Engineer: The target is a lipocalin-like protein from Mucilaginibacter: MKYFAMLTGAFLLCAASACKKSASVNPVSDDITGSWRWVRSQGGIAGNTLTPATVGYNQTQIYGADSTLKMYKNDTLKMQGRFYIQRNVQYRGEIVDLLKIADQPGRSLVIRNDTLYTYDVMIDDGYGSVYARIR

The starting antibody Fv, numbered sequentially along each chain, is: VH: QVQLQESGAGLVKPSETLSLTCGVAGGSILFESNSWIRQPPGKGLEWIGEIFLFMGPQYNPSLKSRVTISVDTSKSQFSLKLSSVTAADTAVYYCARFEFGVDSDKEKMYWGQGTLVTVSS VL: DIQMTQSPSILSASVGDRVTITCRASQSVKNLLAWYQQKPGKAPTLVIYDAKTLASGVPSRFSGTESGTEFTLTISSLQPDDFATYYCQQHFNSPRTFGQGTKLEIK

The predicted pose of the binder on its target:
């Protein structure tokens, strides 16, 4: 991710120049499009860890280029809706990308090394979740 | 590859606050579970708490009233504060980091080398 | 809190022996059980996670089992490097409780 630089004494509102990433937090949000296998979640009041082994099912999420999200429990479609990503949002002193699904509270997201991390930052006792890209 | 290093005072007076910092090198502090664990001399391991950034900390109920775990992302550090210490808080303190396994990668658990903190007059 | 009870507290054995250490949870932790090895003066190291999966670099003589709330760590042919203290830890919920440890020492 690049930050706009303000050019001194020259001109123009905002040049399309490169923006620097935050050095202490270098998340790179790659293209979310594709299929993702749920690996685990952790959170809730009790700090529970949820995995396919603990809940007895697998979950797959498919993010379409048409901004459609489909969520499967094993082979059964359980939810379908629209999504969008609001990038570079200032939240509690950090810059995050927010995943917005329908009317739900936004989740922060980071993609790194074919791994998708999401966090329920907008609700109390939410979950952090990890997904692996299905190739 | 990922390395953890505890730092802080090795001697703390009773009723004061124990304060430790864990530096994380070679990995992002944001994505994985970062925890504190202690071991009194000659005794077993006790989980103190953990933190995911944005999700808030989780604490051992036995210590919850006295413990604070926090993250400084600009320094790649997370910290432990334990208030109102007594001799019972004398222990080796470890920071630890759990990394999830994905596909062919196995889960990894990184530990710092540990630092002895003695509570004594 | 979920209590983790290890047995035995001390296990004496000889090189070449097959040894088994048991960890019992006070309630279900699913398969979210890890085993650690700790040598004197050193930090613990991960041996087994998810009850039965070997951590990277761990020899195949180590194995884990799960039956309900009972978990075992087995070393099929004990080597000199295996004399250490072993801890189980549940990762199912907070607090992430440890067993009290099993010291495996040379007979």
């Amino acid at each position: 991710m690049k930050y706009f630089a303000m050019l001194t004494g020259a001109f123009l509102l905002c040049a399309a120049s490169a923006c620097k990433k935050s050095a202490s937090v270098n998340p790179v949000s790659d293209d979310i499009t594709g299929s993702w296998r749920w690996v685990r979640s952790q959170g809730g009041i009790a700090g529970n860890t949820l995995t396919p082994a603990t809940v007895g099912y697998n979950q797959t999420q498919i993010y379409g280029a048409d901004s459609t999200l489909k969520m499967y429990k094993n082979d059964t479609l359980k939810m379908q809706g629209r999504f969008y990503i609001q990038r570079n949002v200032q939240y509690r002193g950090e810059i995050v990308d927010l995943l917005k699904i329908a009317d739900q509270p936004g989740r922060s997201l980071v993609i790194r090394n074919d791994t998708l991390y999401t966090y329920d930052v907008m609700i109390d006792d939410g979950y952090g979740s990890v997904y692996a890209r299905i190739r | 590859q990922v390395q953890l290093q505890e730092s802080g005072a090795g001697l703390v007076k009773p009723s004061e606050t124990l304060s430790l910092t864990c530096g994380v090198a070679g990995g992002s502090i944001l994505f994985e579970s970062n925890s504190w664990i202690r071991q009194p001399p000659g005794k077993g391991l006790e989980w103190i708490g953990e933190i995911f950034l944005f999700m808030g900390p989780q604490y051992n109920p036995s210590l919850k009233s006295r413990v604070t775990i926090s993250v400084d992302t600009s320094k790649s550090q997370f910290s432990l504060k334990l208030s109102s210490v007594t001799a019972a808080d004398t222990a080796v303190y470890y920071c630890a980091r759990f990394e999830f396994g994905v596909d062919s990668d196995k889960e990894k658990m990184y530990w710092g080398q540990g630092t002895l903190v003695t509570v004594s007059s | 809190d979920i209590q983790m009870t290890q047995s035995p507290s001390i296990l004496s054995a000889s090189v070449g022996d097959r040894v088994t250490i048991t960890c019992r949870a006070s309630q279900s932790v699913k398969n979210l059980l890890a085993w650690y090895q700790q040598k004197p003066g050193k930090a613990p190291t991960l041996v087994i996670y998810d009850a039965k999966t070997l951590a990277s670099g761990v020899p195949s003589r180590f194995s884990g089992t799960e039956s309900g709330t009972e978990f075992t760590l087995t070393i099929s042919s004990l080597q000199p490097d295996d004399f250490a203290t072993y801890y189980c830890q549940q990762h199912f919920n907070s607090p992430r409780t440890f067993g009290q440890g099993t010291k495996l020492e040379i007979k």

Analyst: All structures and effects on binding are a prediction model's presumably reasonable guesses, not measurements.

Engineer: What does heavy Glu107 to Trp do in CDR-H3?

Analyst: It is expected to enhance affinity greatly, and becomes the working design. Glu formed a salt bridge with target Arg40, whereas Trp lies against both Val39 and Arg40. Covering this strand with a broad ring seems worth more than pairing charges.

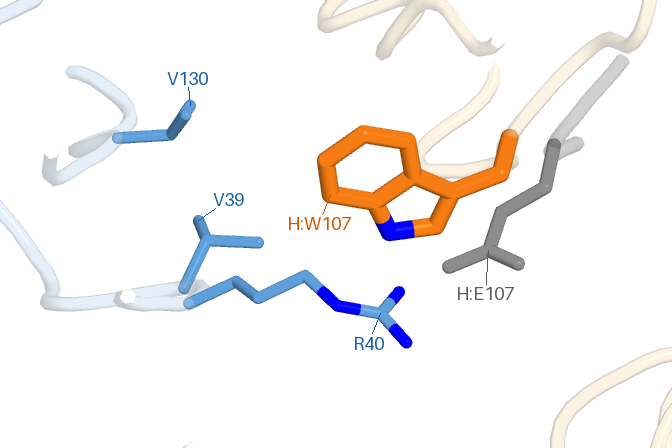
Heavy Glu107 to Trp, with the old side chain gray, the new one orange, and target Val39, Arg40 and Val130 blue. The close-ups each come from a single predicted structure, whose polar contacts are dashed; some don't hold up in repeat predictions, and the text doesn't count them.

Engineer: And heavy Trp107 to Ala with light Lys30 to Gln?

Analyst: That is a far poorer predicted binder, so neither is kept. Trp covered target Val39 and Arg40, and Lys, in CDR-L1, touched target Thr54. The variant cannot be placed reliably, and either loss could be responsible.

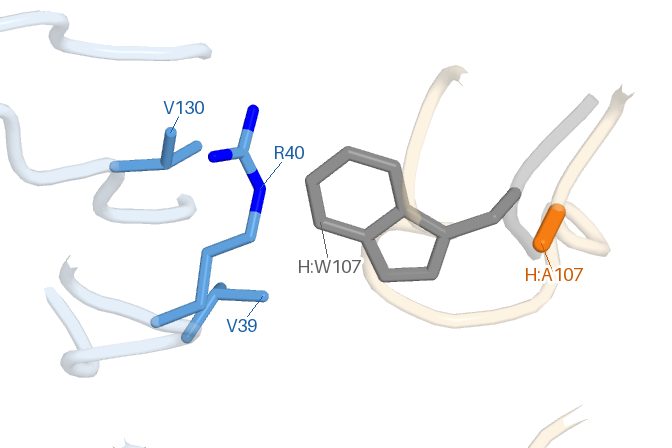
Heavy Trp107 to Ala beside target Val39, Arg40 and Val130.

Engineer: How about heavy Val102 to Ala with light Ser94 to Ala?

Analyst: The modelled interaction gets stronger, and both join the working design. Heavy Ala102 still touches target Asp114, while heavy Phe100 takes over Ala132. Light residue 94, in CDR-L3, keeps its backbone hydrogen bond to target Ala46, and heavy Gln58 gains bonds to the target backbone at Gly44 and Ile45. Smaller side chains may let the loops settle, though neither replacement can be credited alone.

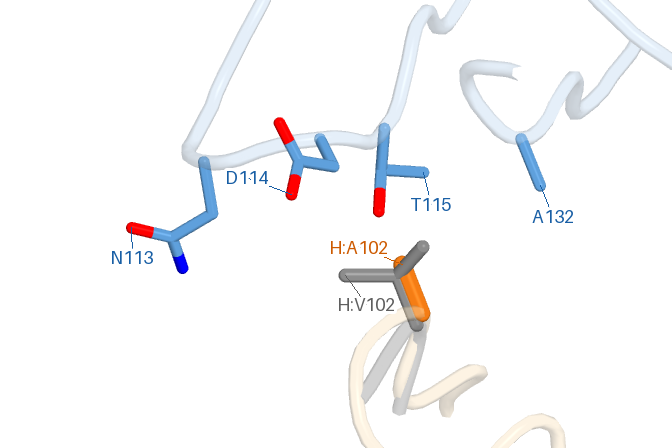
Heavy Val102 to Ala near target Asp114 and Ala132.

Engineer: What follows from heavy Glu32 to Asp with heavy Trp107 to Leu?

Analyst: A large predicted loss, so both are dropped. Glu32, in CDR-H1, hydrogen-bonded to target Tyr117, which the shorter Asp apparently cannot reach. Leu only grazes target Arg40 and gives up Val39.

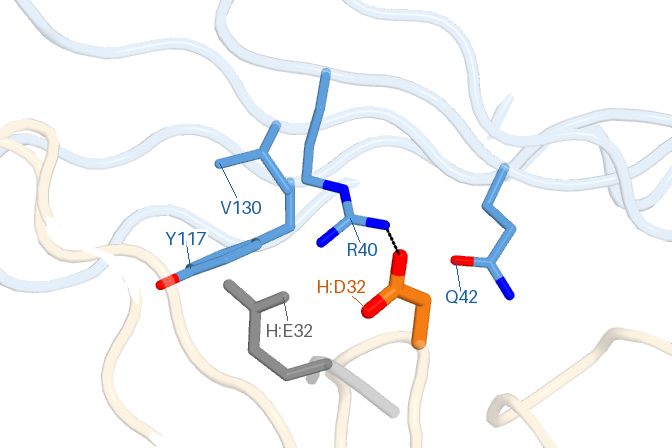
Heavy Glu32 to Asp with target Arg40, Gln42 and Tyr117.

Engineer: And heavy Phe31 to Gly with heavy Trp107 to Leu?

Analyst: This pair is expected to reduce affinity sharply and is set aside. Phe rested on target Val110, Arg112 and Tyr117; Gly hardly reaches that surface, and Leu holds no lasting contact. Heavy Glu32 gains a salt bridge to target Arg40 but loses its Tyr117 hydrogen bond. Removing both rings probably sacrifices too much packing.

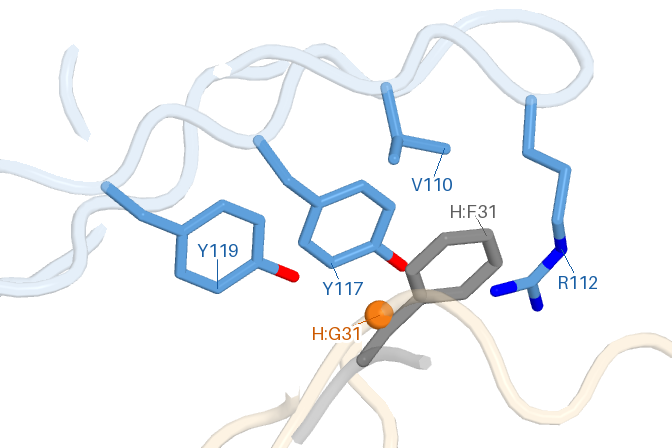
Heavy Phe31 to Gly facing target Val110, Arg112, Tyr117 and Tyr119.

Engineer: What about heavy Phe54 to Trp in CDR-H2?

Analyst: Predicted affinity is about the same, so Phe stays. Both rings meet target Glu94, Val96 and Val121. Trp adds Tyr119, but Phe seems sufficient for this patch.

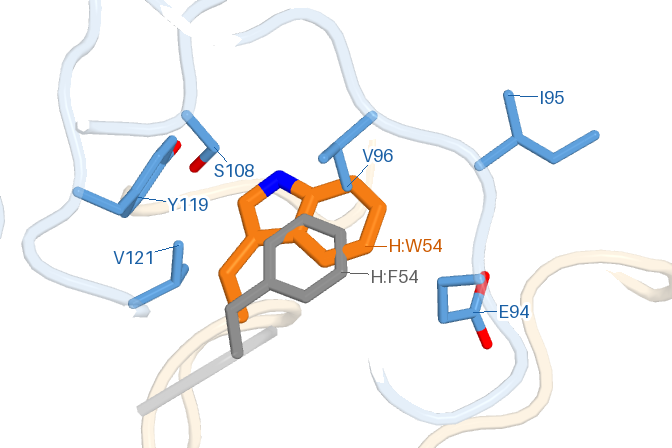
Heavy Phe54 to Trp among target Glu94, Val96, Tyr119 and Val121.

Engineer: In that same loop, heavy Gly56 to Lys with heavy Gln58 to Tyr?

Analyst: The variant is a better predicted binder and becomes the working design. Gly had no stable partner, while Lys forms a salt bridge with target Asp125. Tyr keeps Gln's hydrogen bond to the target's Gly44 backbone, loses the Ile45 bond, and lies along Gly43, Ala46 and Gly47. Glycine-rich loops let rings approach closely, so packing, charge pairing or both may help.

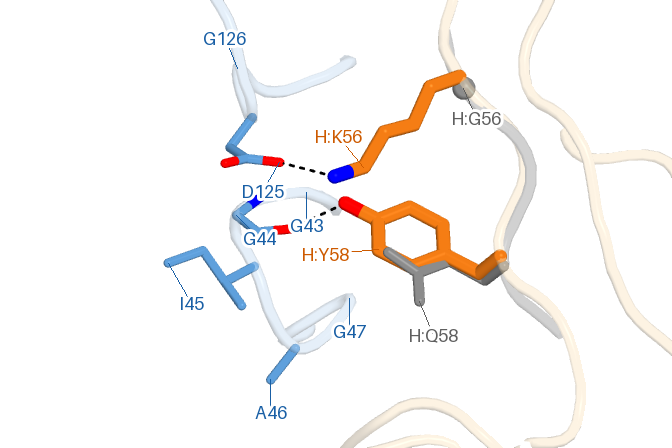
Heavy Gln58 to Tyr and Gly56 to Lys, with target Gly43 through Gly47 and Asp125.

Engineer: How does heavy Ala102 to Ser with light Phe92 to Asp fare?

Analyst: The modelled interaction gets much weaker, and neither is retained. Ser still touches target Asp114, and Asp preserves the backbone bond to target Thr49, so the local contacts don't explain it. Elsewhere, heavy Met55 gains packing, while heavy Tyr58, Phe98 and Trp107 each lose some.

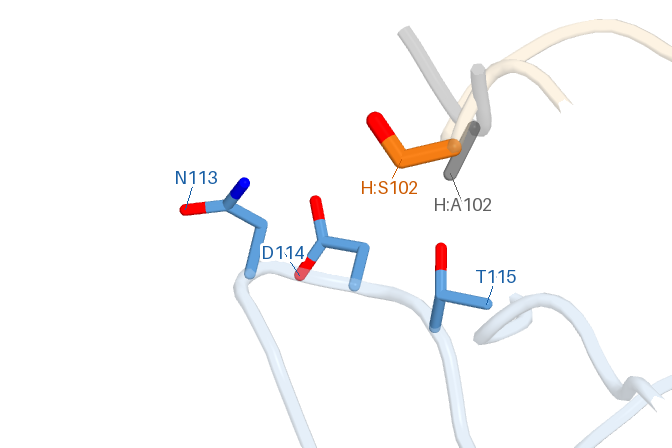
Heavy Ala102 to Ser beside target Asn113, Asp114 and Thr115.

Engineer: What does heavy Ser28 to Asp do in CDR-H1?

Analyst: It leaves predicted binding essentially unchanged, so Ser remains. Ser only brushed target Arg112, while Asp rests against it and forms a salt bridge. The cost of taking water from both charges may cancel the benefit.

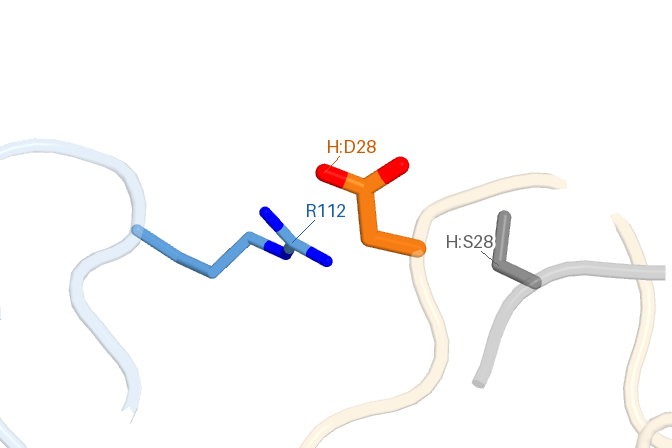
Heavy Ser28 to Asp beside target Arg112.

Engineer: And heavy Ala102 to Ser alone?

Analyst: There is no clear predicted change, and Ala stays. Ser trades packing against target Asp114 for a hydrogen bond to Thr115. This tolerance points to light Phe92 to Asp as the likely cause of the earlier paired loss.

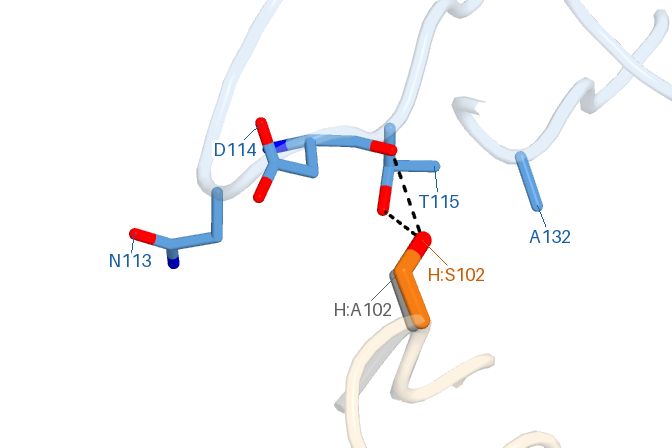
Heavy Ala102 to Ser with target Asp114, Thr115 and Ala132.

Engineer: What about heavy Glu50 to Ile with light Asn31 to Phe?

Analyst: Expected affinity falls steeply, so the working design stands. Glu, in CDR-H2, hydrogen-bonded to target Gln42, which an Ile side chain cannot do. Asn only skimmed target Ala53 and Thr54. The missing bond is a plausible cause, but the variant has no dependable placement to check.

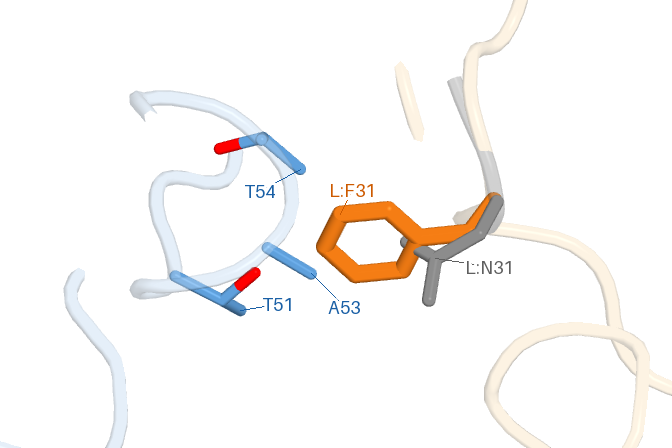
Light Asn31 to Phe, laid onto the earlier design's pose, near target Thr51, Ala53 and Thr54.

Engineer: How about heavy Ala102 to Arg with heavy Asp105 to Glu?

Analyst: It is a comparable predicted binder and isn't adopted. Arg keeps the contact with target Asp114, reaches Ala132 and bonds to the backbone of Asp114 and Arg133. Repulsion from nearby target Arg37 and Arg135 may offset that. Either acid at heavy 105 pairs with target Arg37.

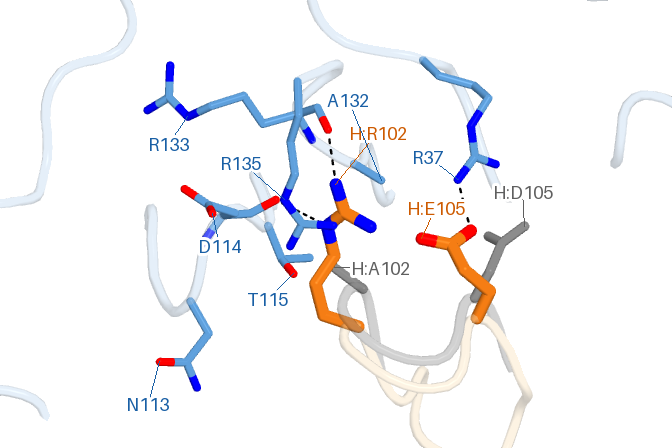
Heavy Ala102 to Arg and Asp105 to Glu among target Arg37, Asp114, Arg133 and Arg135.

Engineer: And light Asp50 to Arg in CDR-L2?

Analyst: That brings a large predicted loss, so Asp is kept. Asp sat at the edge of target Arg40, and Arg finds no steady partner. A positive charge there may be repelled and disturb neighboring loops, consistent with heavy Glu32, Tyr58 and Phe100 losing some packing.

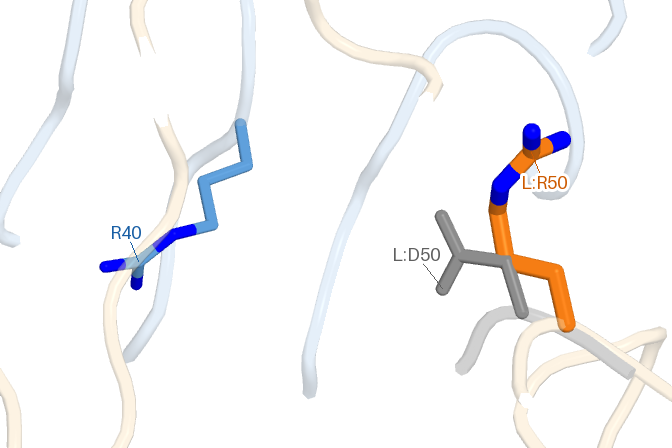
Light Asp50 to Arg near target Arg40.

Engineer: What happens with heavy Phe98 to Met in CDR-H3?

Analyst: The modelled interaction is about as strong, and Phe stays. Its ring leaned on target Arg40, which Met scarcely reaches, suggesting that this contact contributes little.

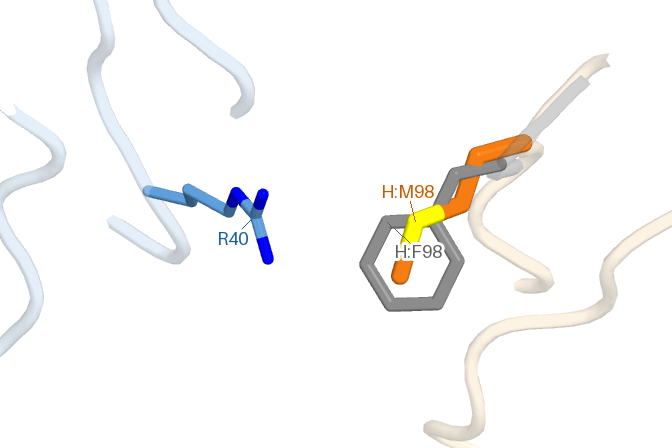
Heavy Phe98 to Met beside target Arg40.

Engineer: And light Asn31 to His with light Asn93 to Leu?

Analyst: Expected affinity holds level, so neither is carried forward. Both Asn residues made only glancing contact; His now meets target Ala53, and Leu meets target Asn48. These small added surfaces apparently offer little.

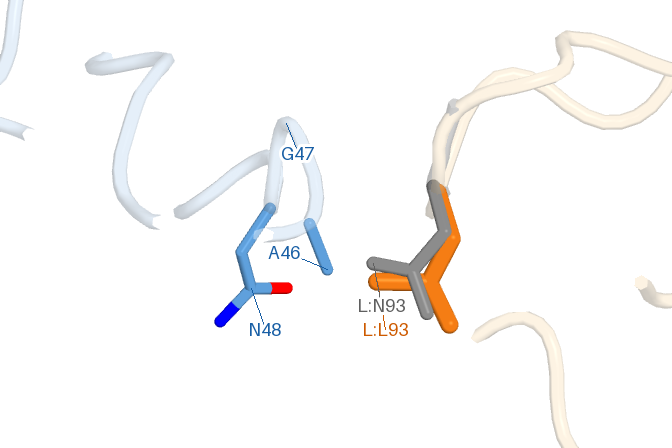
Light Asn93 to Leu alongside target Ala46, Gly47 and Asn48.

Engineer: How does heavy Glu50 to Met with light Leu32 to Lys fare?

Analyst: It is a much poorer predicted binder and is discarded. Met cannot reproduce Glu's hydrogen bond to target Gln42, and Lys puts a charge where Leu nestled against target Thr49 and Thr54. Either could matter, as no reliable bound arrangement emerges.

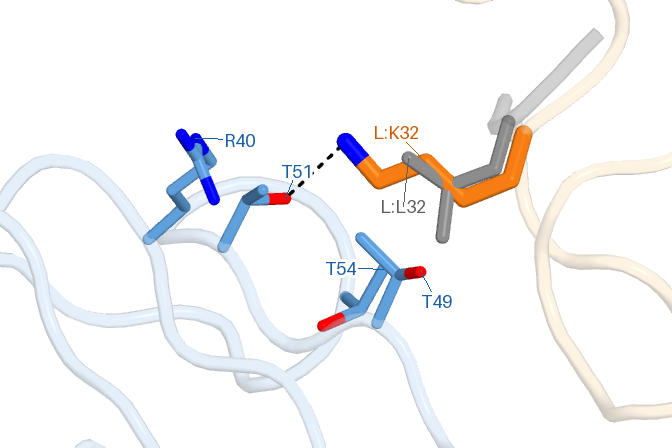
Light Leu32 to Lys with target Arg40, Thr49 and Thr54.

Engineer: What about heavy Tyr58 to Gln with light Asn93 to Leu?

Analyst: Predicted binding hardly moves, leaving the working design as it is. Gln retains the target's Gly44 backbone bond and Gly47 contact but loses Gly43 and Ala46, while Leu again meets target Asn48. This hints that heavy Lys56 mattered more than Tyr58 in their joint gain, although Leu could be compensating.

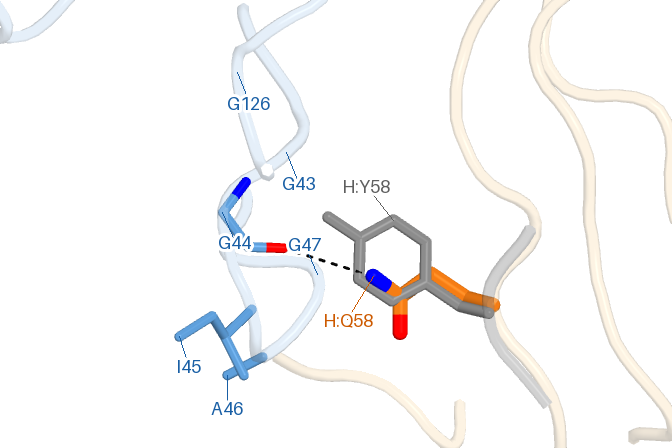
Heavy Tyr58 to Gln along target Gly43 through Gly47.

Engineer: Which design is best overall?

Analyst: The working design, a far better predicted binder than the start, with a confidently modelled interface. It carries heavy Gly56 to Lys, Gln58 to Tyr, Val102 to Ala and Glu107 to Trp, plus light Ser94 to Ala: VH: QVQLQESGAGLVKPSETLSLTCGVAGGSILFESNSWIRQPPGKGLEWIGEIFLFMKPYYNPSLKSRVTISVDTSKSQFSLKLSSVTAADTAVYYCARFEFGADSDKWKMYWGQGTLVTVSS VL: DIQMTQSPSILSASVGDRVTITCRASQSVKNLLAWYQQKPGKAPTLVIYDAKTLASGVPSRFSGTESGTEFTLTISSLQPDDFATYYCQQHFNAPRTFGQGTKLEIK

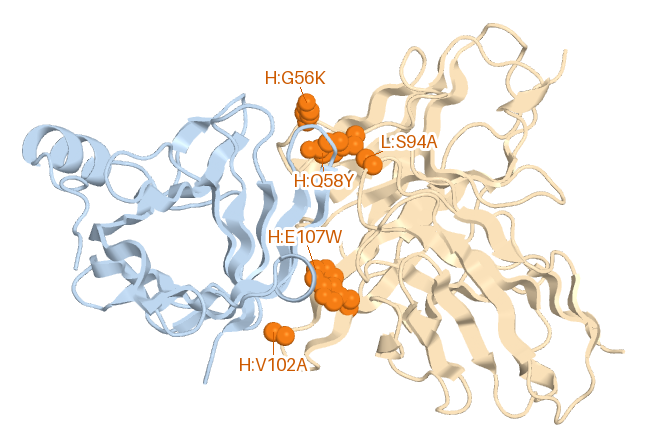
The whole final complex, with the target pale blue, the binder pale orange and side chains that differ from the start as orange spheres.

Engineer: What does this target want from a binder?

Analyst: The predictions most clearly favor a large aromatic at heavy 107, over target Val39 and Arg40. Paired replacements also support a ring at heavy 31, Glu at heavy 32 and 50 for target Tyr117 and Gln42, and a nonpolar light 32 against target Thr49 and Thr54. They favor Lys at heavy 56 facing target Asp125, a hydrogen-bonding heavy 58 along the glycine-rich loop, and Ala at light 94 together with Ala at heavy 102, although the latter position tolerates Ser or Arg.

They disfavor Arg at light 50 and probably Asp at light 92, along with variants that shrink heavy 107 or make heavy 50 nonpolar. Extra contacts alone, as at heavy 28 and 54, bring no predicted gain.